Nanobody variants against a Culex trafficking protein

The target is trafficking protein particle complex subunit 2-like protein from the Culex pipiens complex.

Target sequence: MCACVSIIGKDNSPLYIATANVDKEIELQYQVHASLDVIEEKCASSQKQNADGRELYLGLLNSTEIYKIYGYVTNTKVKFVIVIDSSNTSFRENEVRSMFRNLHSLYTDAVCNPFYIPGEPLTSKAFDSNVRNIITTN

Starting nanobody, numbered sequentially along the chain: QVQLQESGGGLVQAGGSLRLSCAASGSISRIDYMGWYRQAPGKEREFVAAIYYNGTPRYADSVKGRFTISRDNAKNTVYLQMNSLKPEDTAVYYCAVLAYSPRYDLYWGQGTQVTVSS

Predicted starting complex, target first:
């Protein structure tokens, strides 16, 4: 089961978080933030080695006894993080990649709203409902 | 390092109101998230309300319409206005803060008791 979906701005400010168990939300946000250094390191390595320059998915950032934490970064340096419960052995990397592509599409739709102020938290009810569908379907 | 000072708890009759405060002090460069959790005896800690750095609030379903979270950025203080209190709101209420000081860390208050009598 997906435990958390989070979006982090280029200045590392939290733009969005949705959790399957809201009682764990602040703990999960802390874990997400602790993984940002891994995101930065993977981004630096990818730029040096990837002449095509298009792989946004970063893969597994960190694994604990209870969580597997995956990362994805947009070309504008907005970071997406998905946290999977480690006991869920049915998740495969292709499913995580698909979740990130769906999240990126939802993010794009949300930030194209003319009333959205770039860099601010994402507060659209439609966006939140659609992200929570990613959490519950996976 | 960050220090959290909670206040405003107490004993109140059902239907009454209380206002909780949590003031964050210390060398703080940015507060990303301020919130309130509560824990009744023998139960797990549960989410009550939170406010993002831009002032956007979130509420647990059990408190929507009754509780209001707000913040005073000049004082690094978060408030929880609790109206129409019920006996099931009885718990220790904890302030929680995600902040840089100077390292990013999660800080918890010591808790303030709220008791709602029927």
């Amino acid at each position: 089961m997906c435990a958390c979906v989070s979006i982090i701005g280029k200045d590392n400010s939290p733009l969005y978080i949705a959790t399957a168990n809201v009682d764990k939300e602040i703990e999960l946000q802390y874990q997400v933030h602790a993984s940002l250094d891994v995101i930065e390191e993977k981004c630096a390595s990818s730029q040096k080695q990837n002449a095509d320059g298009r792989e946004l998915y970063l893969g597994l950032l960190n694994s604990t006894e209870i969580y597997k934490i995956y990362g994805y970064v947009t070309n504008t340096k907005v970071k997406f993080v998905i946290v999977i419960d480690s006991s869920n052995t049915s998740f495969r990397e292709n499913e995580v990649r698909s979740m990130f592509r769906n999240l990126h599409s939802l993010y794009t739709d949300a930030v194209c709203n003319p009333f959205y102020i770039p860099g601010e938290p994402l507060t659209s009810k439609a966006f939140d409902s659609n992200v929570r569908n990613i959490i519950t379907t996976n | 390092q960050v220090q959290l000072q909670e206040s405003g708890g107490g004993l109140v009759q059902a239907g009454g109101s209380l206002r909780l405060s949590c003031a964050a002090s210390g060398s703080i460069s940015r507060i990303d998230y301020m919130g309130w959790y509560r824990q009744a005896p023998g139960k797990e800690r549960e989410f009550v309300a939170a406010i993002y750095y831009n002032g956007t609030p979130r509420y647990a379903d059990s408190v929507k319409g009754r509780f209001t979270i707000s913040r005073d950025n000049a004082k690094n203080t978060v408030y929880l206005q609790m109206n129409s209190l019920k006996p099931e709101d009885t718990a220790v209420y904890y302030c929680a803060v995600l902040a840089y000081s100077p390292r990013y860390d999660l800080y918890w208050g010591q808790g303030t008791q709220v008791t709602v009598s029927s």

All structures and binding effects described here are computed predictions rather than measurements.

1. The candidate is L106T, at a CDR3 leucine that rests against target I26. It comes out far behind the starting design in the prediction, and the model cannot place it reliably. Threonine is shorter and more polar, so it probably covers that hydrophobic side chain poorly.

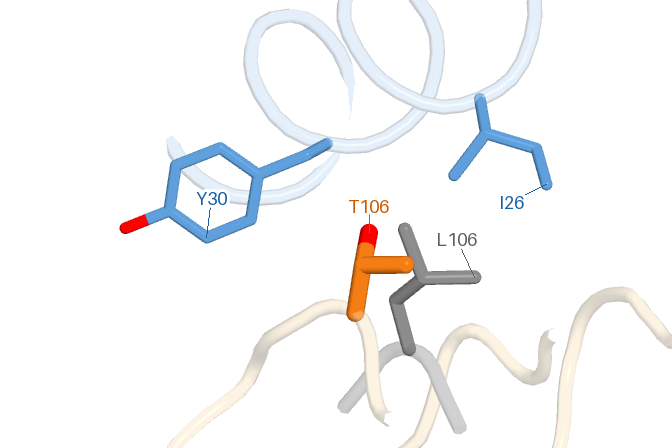
L106T beside target I26 and Y30, with the old side chain gray, the new one orange and target residues blue. In every panel, a dashed line is a polar contact in that particular model; a bond that most other predictions lack is treated as absent in the text.

2. Y33R replaces a CDR1 tyrosine that hydrogen-bonds to target E25 and contacts target I26. The result is a large predicted loss, with no dependable binding geometry. Arginine could in principle pair with the glutamate, but a ring may suit the neighboring isoleucine better.

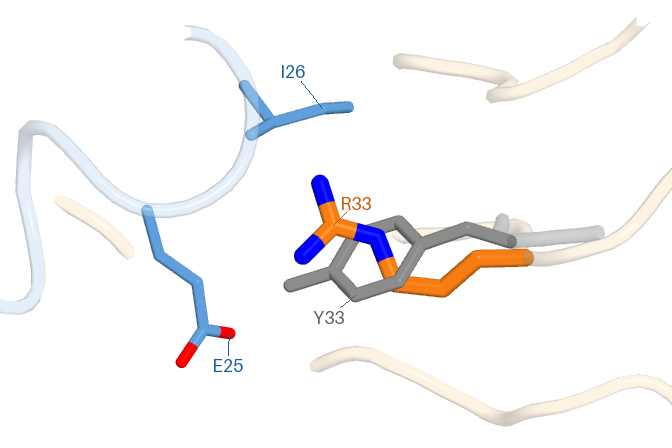
Y33R in superposition, with target E25 and I26.

3. L98I alters a CDR3 leucine lying against target I26, Q29 and Y30. The candidate comes out ahead in the prediction and becomes the incumbent. Isoleucine keeps those contacts and adds target H33, while binder D32 moves from target P14 to H33 and binder Y52 gains a hydrogen bond to target E25. Branching nearer the backbone may adjust the fit along this helix.

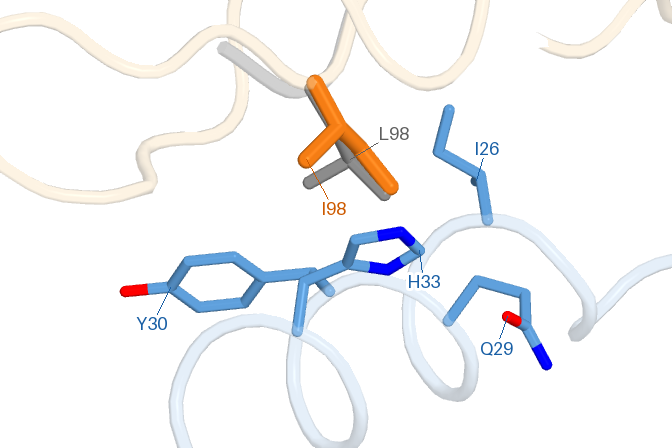
L98I in superposition, with target I26, Q29, Y30 and H33.

4. Next is Y33R+Y52R+N54Y+D105K. Binder Y33 contacts target E25 and I26, and binder Y52 meets target P14, I17 and E25; the other two residues only graze the surface. The combination is far inferior by the score and yields no trustworthy complex. Y33R, already damaging alone, may be explanation enough.

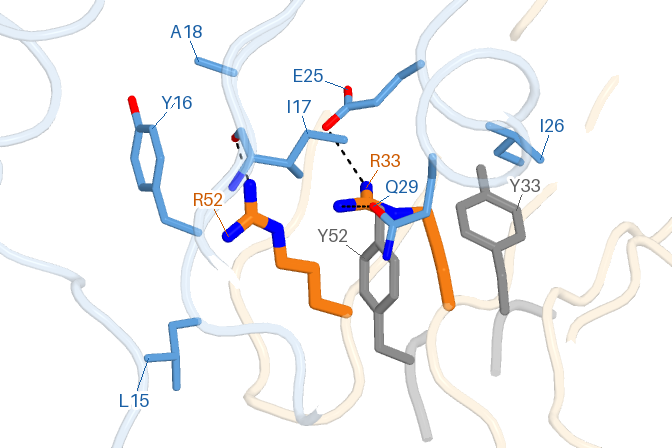
Y52R and Y33R near target I17, E25, I26 and Q29.

5. D32L+Y52W+R58N changes an aspartate against target H33, the tyrosine hydrogen-bonded to target E25, and an arginine salt-bridged to that same glutamate. The set is predicted to be harmful. Tryptophan contacts target P14, I17 and Q29 without the hydrogen bond, and asparagine offers target E25 only a neutral partner. Binder R30 also loses its hydrogen bonds to the target backbone, so weaker polar anchoring is a plausible cause.

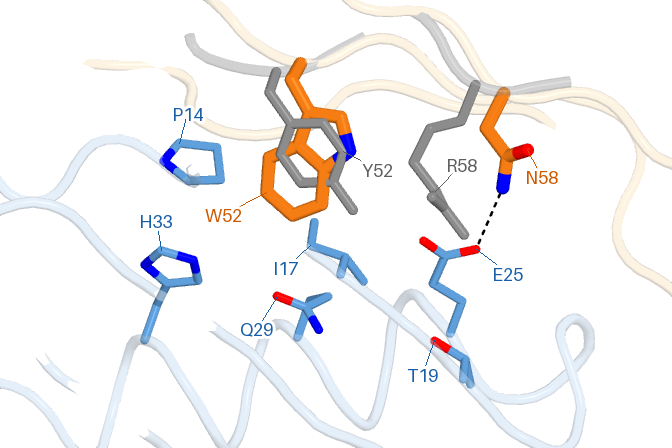
Y52W and R58N with target P14, I17, E25 and Q29.

6. In D32Y+Y100F+D105A, the first old residue leans on target H33, while the others skim target D37 and Y30, respectively. By the model, this candidate is much less likely to bind. Its placement is uncertain, so contacts cannot show which mutation is responsible.

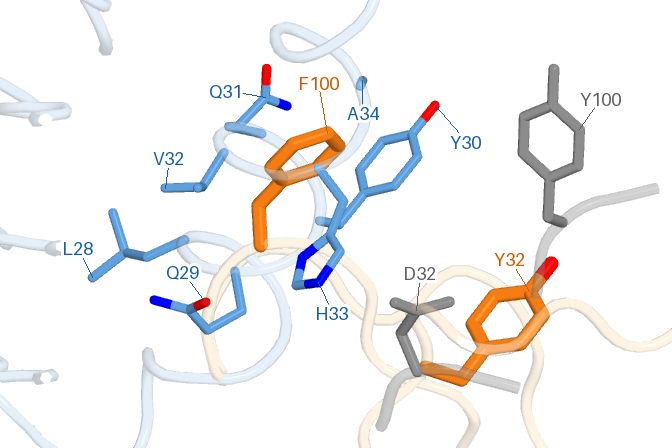
Y100F and D32Y in superposition, along target L28 to A34.

7. Y52N+Y104L+D105G+L106I replaces the CDR2 tyrosine bonded to target E25, plus a CDR3 stretch facing target I26, Y30 and H33. It comes out behind the incumbent in the prediction. Binder L104 reaches target Y30, H33 and A34, but binder N52 retains only target P14, and binder R30 again loses its backbone partners. Those losses may outweigh the broader CDR3 contact.

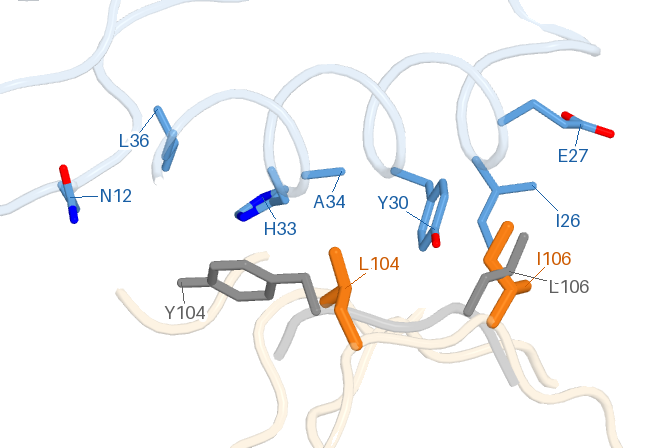
Y104L and L106I facing target I26, Y30, H33 and A34.

8. Y33H+T56I+L106I changes a tyrosine on target E25 and I26, a threonine just brushing target P121, and a leucine on target I26 and Y30. The candidate is superior by the score, and all three mutations carry forward. Histidine keeps target I26, binder I56 settles against target P121, and binder I106 preserves the leucine's contacts. Added nonpolar packing on the proline may help, though no mutation is isolated.

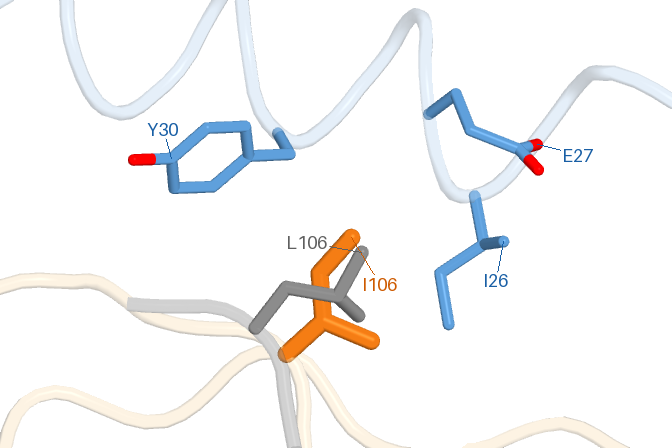
L106I next to target I26, E27 and Y30.

9. Y52M removes a ring that contacts target P14, I17 and Q29 and hydrogen-bonds to target E25. A large predicted loss follows. Methionine holds only target P14 and I17, and the salt bridge from binder R45 to target E27 disappears. In this pose, the tyrosine's polar contact seems to matter.

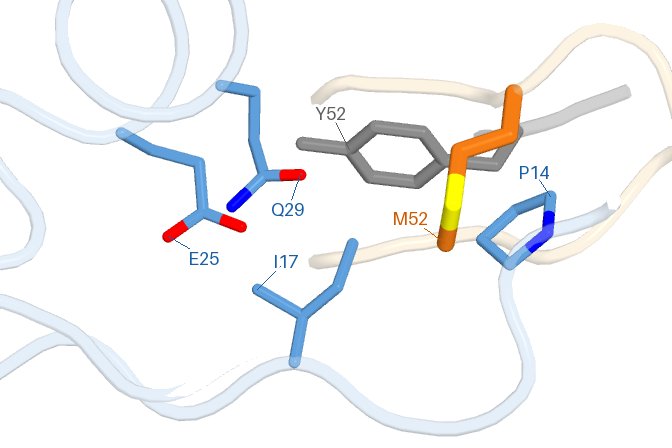
Y52M among target P14, I17, E25 and Q29.

10. The candidate is R30L+D32E+A96R+Y104S. Binder R30 hydrogen-bonds to the target loop at D11, N12 and S13, binder D32 and Y104 contact target H33, and binder A96 grazes target I26. It falls far behind in the prediction, without a credible pose. Lost hydrogen bonds, lost aromatic packing or crowding by the new arginine could each contribute.

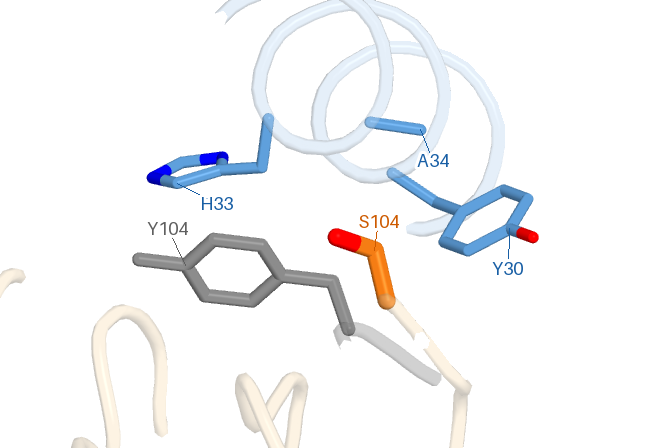
Y104S in superposition, with target Y30, H33 and A34.

11. I98L restores the starting residue where isoleucine contacts target I26, Q29 and Y30. The reversal is predicted to be very harmful. Leucine lets go of target I26, binder D32 leaves target H33, and binder R45 loses its salt bridge. Isoleucine apparently fits better in this background.

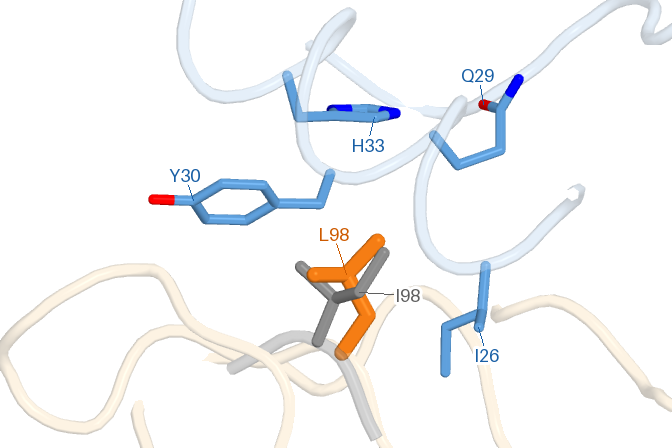
I98L against target I26, Q29, Y30 and H33.

12. D32N+I98F+Y104Q changes that same isoleucine and the two residues resting on target H33. By the model, binding becomes far less likely, and no reliable arrangement emerges. Phenylalanine may be too bulky against the helix, but its effect cannot be separated from the others.

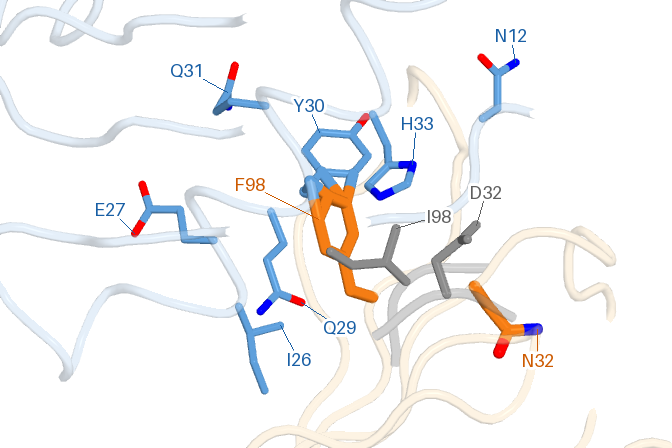
I98F and D32N near target I26, Q29, Y30 and H33.

13. H33Y+N54G+D105G replaces the binder histidine on target I26, an asparagine engaging target S13 and the P14 backbone, and an aspartate skimming target Y30. The set is predicted to be harmless but no gain, so the incumbent stays. Tyrosine regains target E25 and binder Y104 picks up target Y30, perhaps offsetting the contacts lost at binder position 54.

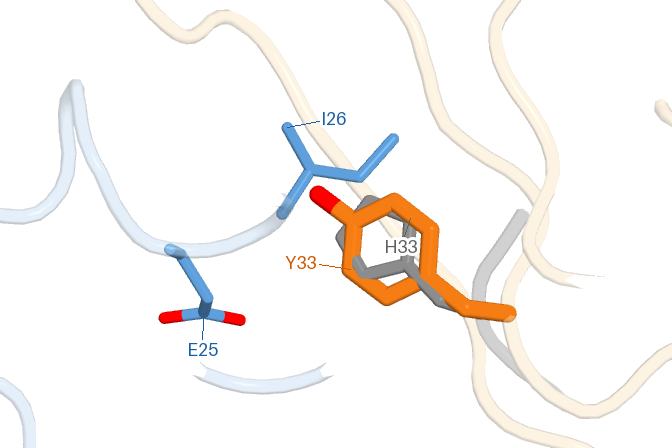
Binder mutation H33Y beside target E25 and I26.

14. H33Y+Y52L+Y53F+I98L changes the histidine on target I26, the tyrosine bonded to target E25, a tyrosine scarcely reaching target S13, and the isoleucine on target I26, Q29 and Y30. This is a predicted gain, and the candidate becomes the incumbent. The pose shifts: binder F53 nestles among target P14, L15, Y16, I17, Q29 and P121, while binder L52 lies against target E25. Binder D32 returns to target P14, binder Y37 loses a hydrogen bond, and binder R45 loses its salt bridge. Burying the phenyl ring, which has no hydroxyl to satisfy, may pay for these losses, although Y53F is never tested alone. The shift could also explain why giving up binder Y52 and I98 is now tolerated.

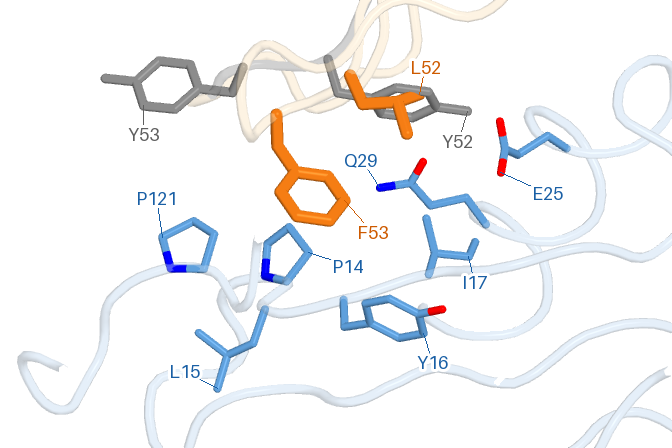
Y53F and Y52L in superposition, with target P14, L15, Y16, I17, E25, Q29 and P121.

15. I56V shortens a CDR2 isoleucine that now contacts target T123. The prediction is about level, and the incumbent stands. Valine makes no consistent contact, suggesting that this one contributes little.

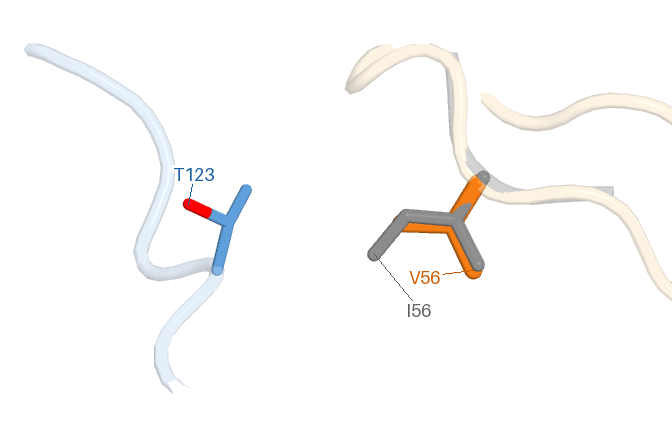
I56V beside target T123.

16. L98G+Y104L+D105I alters a leucine on target I26, Q29 and Y30, a tyrosine on target Y30 and H33, and an aspartate grazing target Y30. The candidate is far inferior by the score and cannot be positioned with confidence. Glycine probably leaves a gap and loosens CDR3, though the other mutations may share the blame.

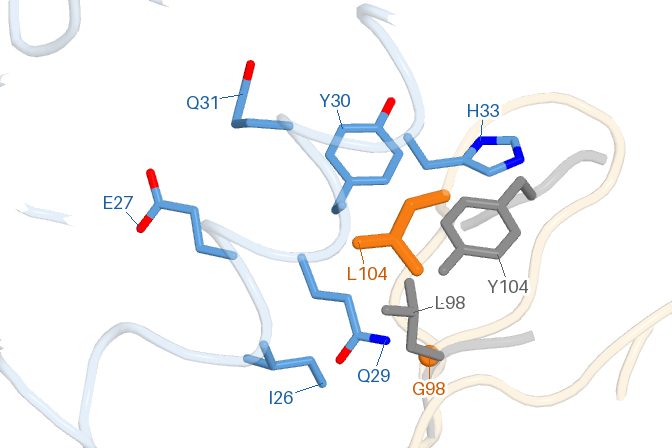
Y104L and L98G in superposition, with target I26, Q29, Y30 and H33.

17. I56N puts an amide in place of the isoleucine touching target T123. It roughly ties with the incumbent in the prediction and is not kept. Asparagine finds no stable partner, and binder N54 also leaves target T123, so this edge appears dispensable.

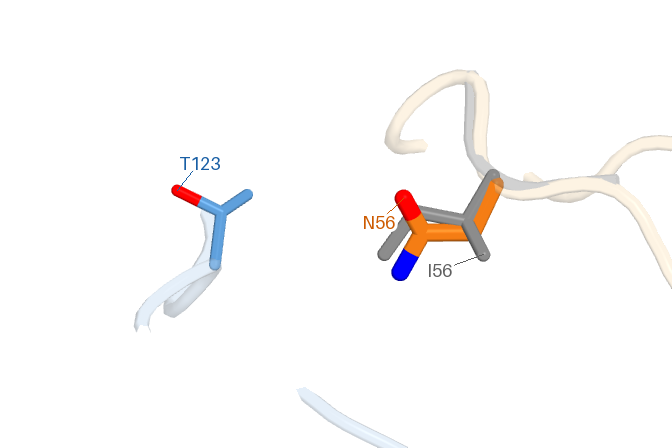
I56N beside target T123.

The best design is candidate 14, far ahead of the start in the prediction and with a confidently modelled interface. Its net mutations are Y52L+Y53F+T56I+L106I, since binder positions 33 and 98 are back to their starting residues.

Final sequence: QVQLQESGGGLVQAGGSLRLSCAASGSISRIDYMGWYRQAPGKEREFVAAILFNGIPRYADSVKGRFTISRDNAKNTVYLQMNSLKPEDTAVYYCAVLAYSPRYDIYWGQGTQVTVSS

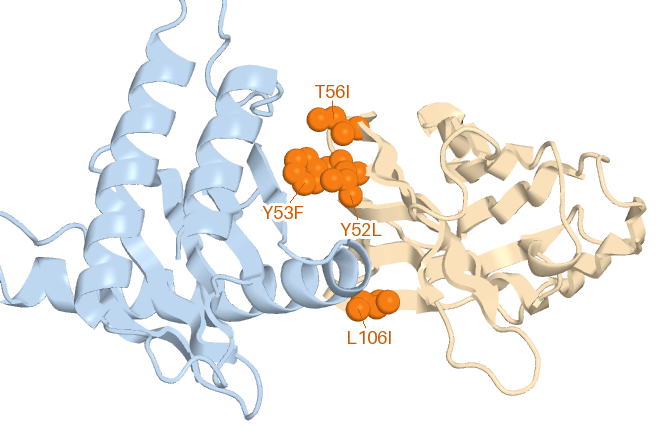
The whole final complex, with the target pale blue, the binder pale orange and side chains that differ from the start as orange spheres.

The predictions favor a binder that covers the target helix at I26, Y30 and H33 with nonpolar and aromatic side chains. On the binder, that means leucine or isoleucine at 98 and 106, a ring at 33, and tyrosines at 37, 100 and 104. The better choice at 98 depends on the surrounding sequence and pose.

Beside the helix, the favored design sets binder F53 against target P14 to I17 and P121, accompanied by binder L52. Binder R58 supplies a salt bridge to target E25, and binder R30 a hydrogen bond to the target N12 backbone. Binder position 56 tolerates smaller or polar residues.

The predictions argue against arginine at binder position 33, threonine at 106, and a lone swap of tyrosine for methionine at 52. Glycine or phenylalanine at 98, and replacements of binder R30, D32, R58, Y100 or Y104, appear only in losing combinations, so they call for caution even though their individual effects are unknown.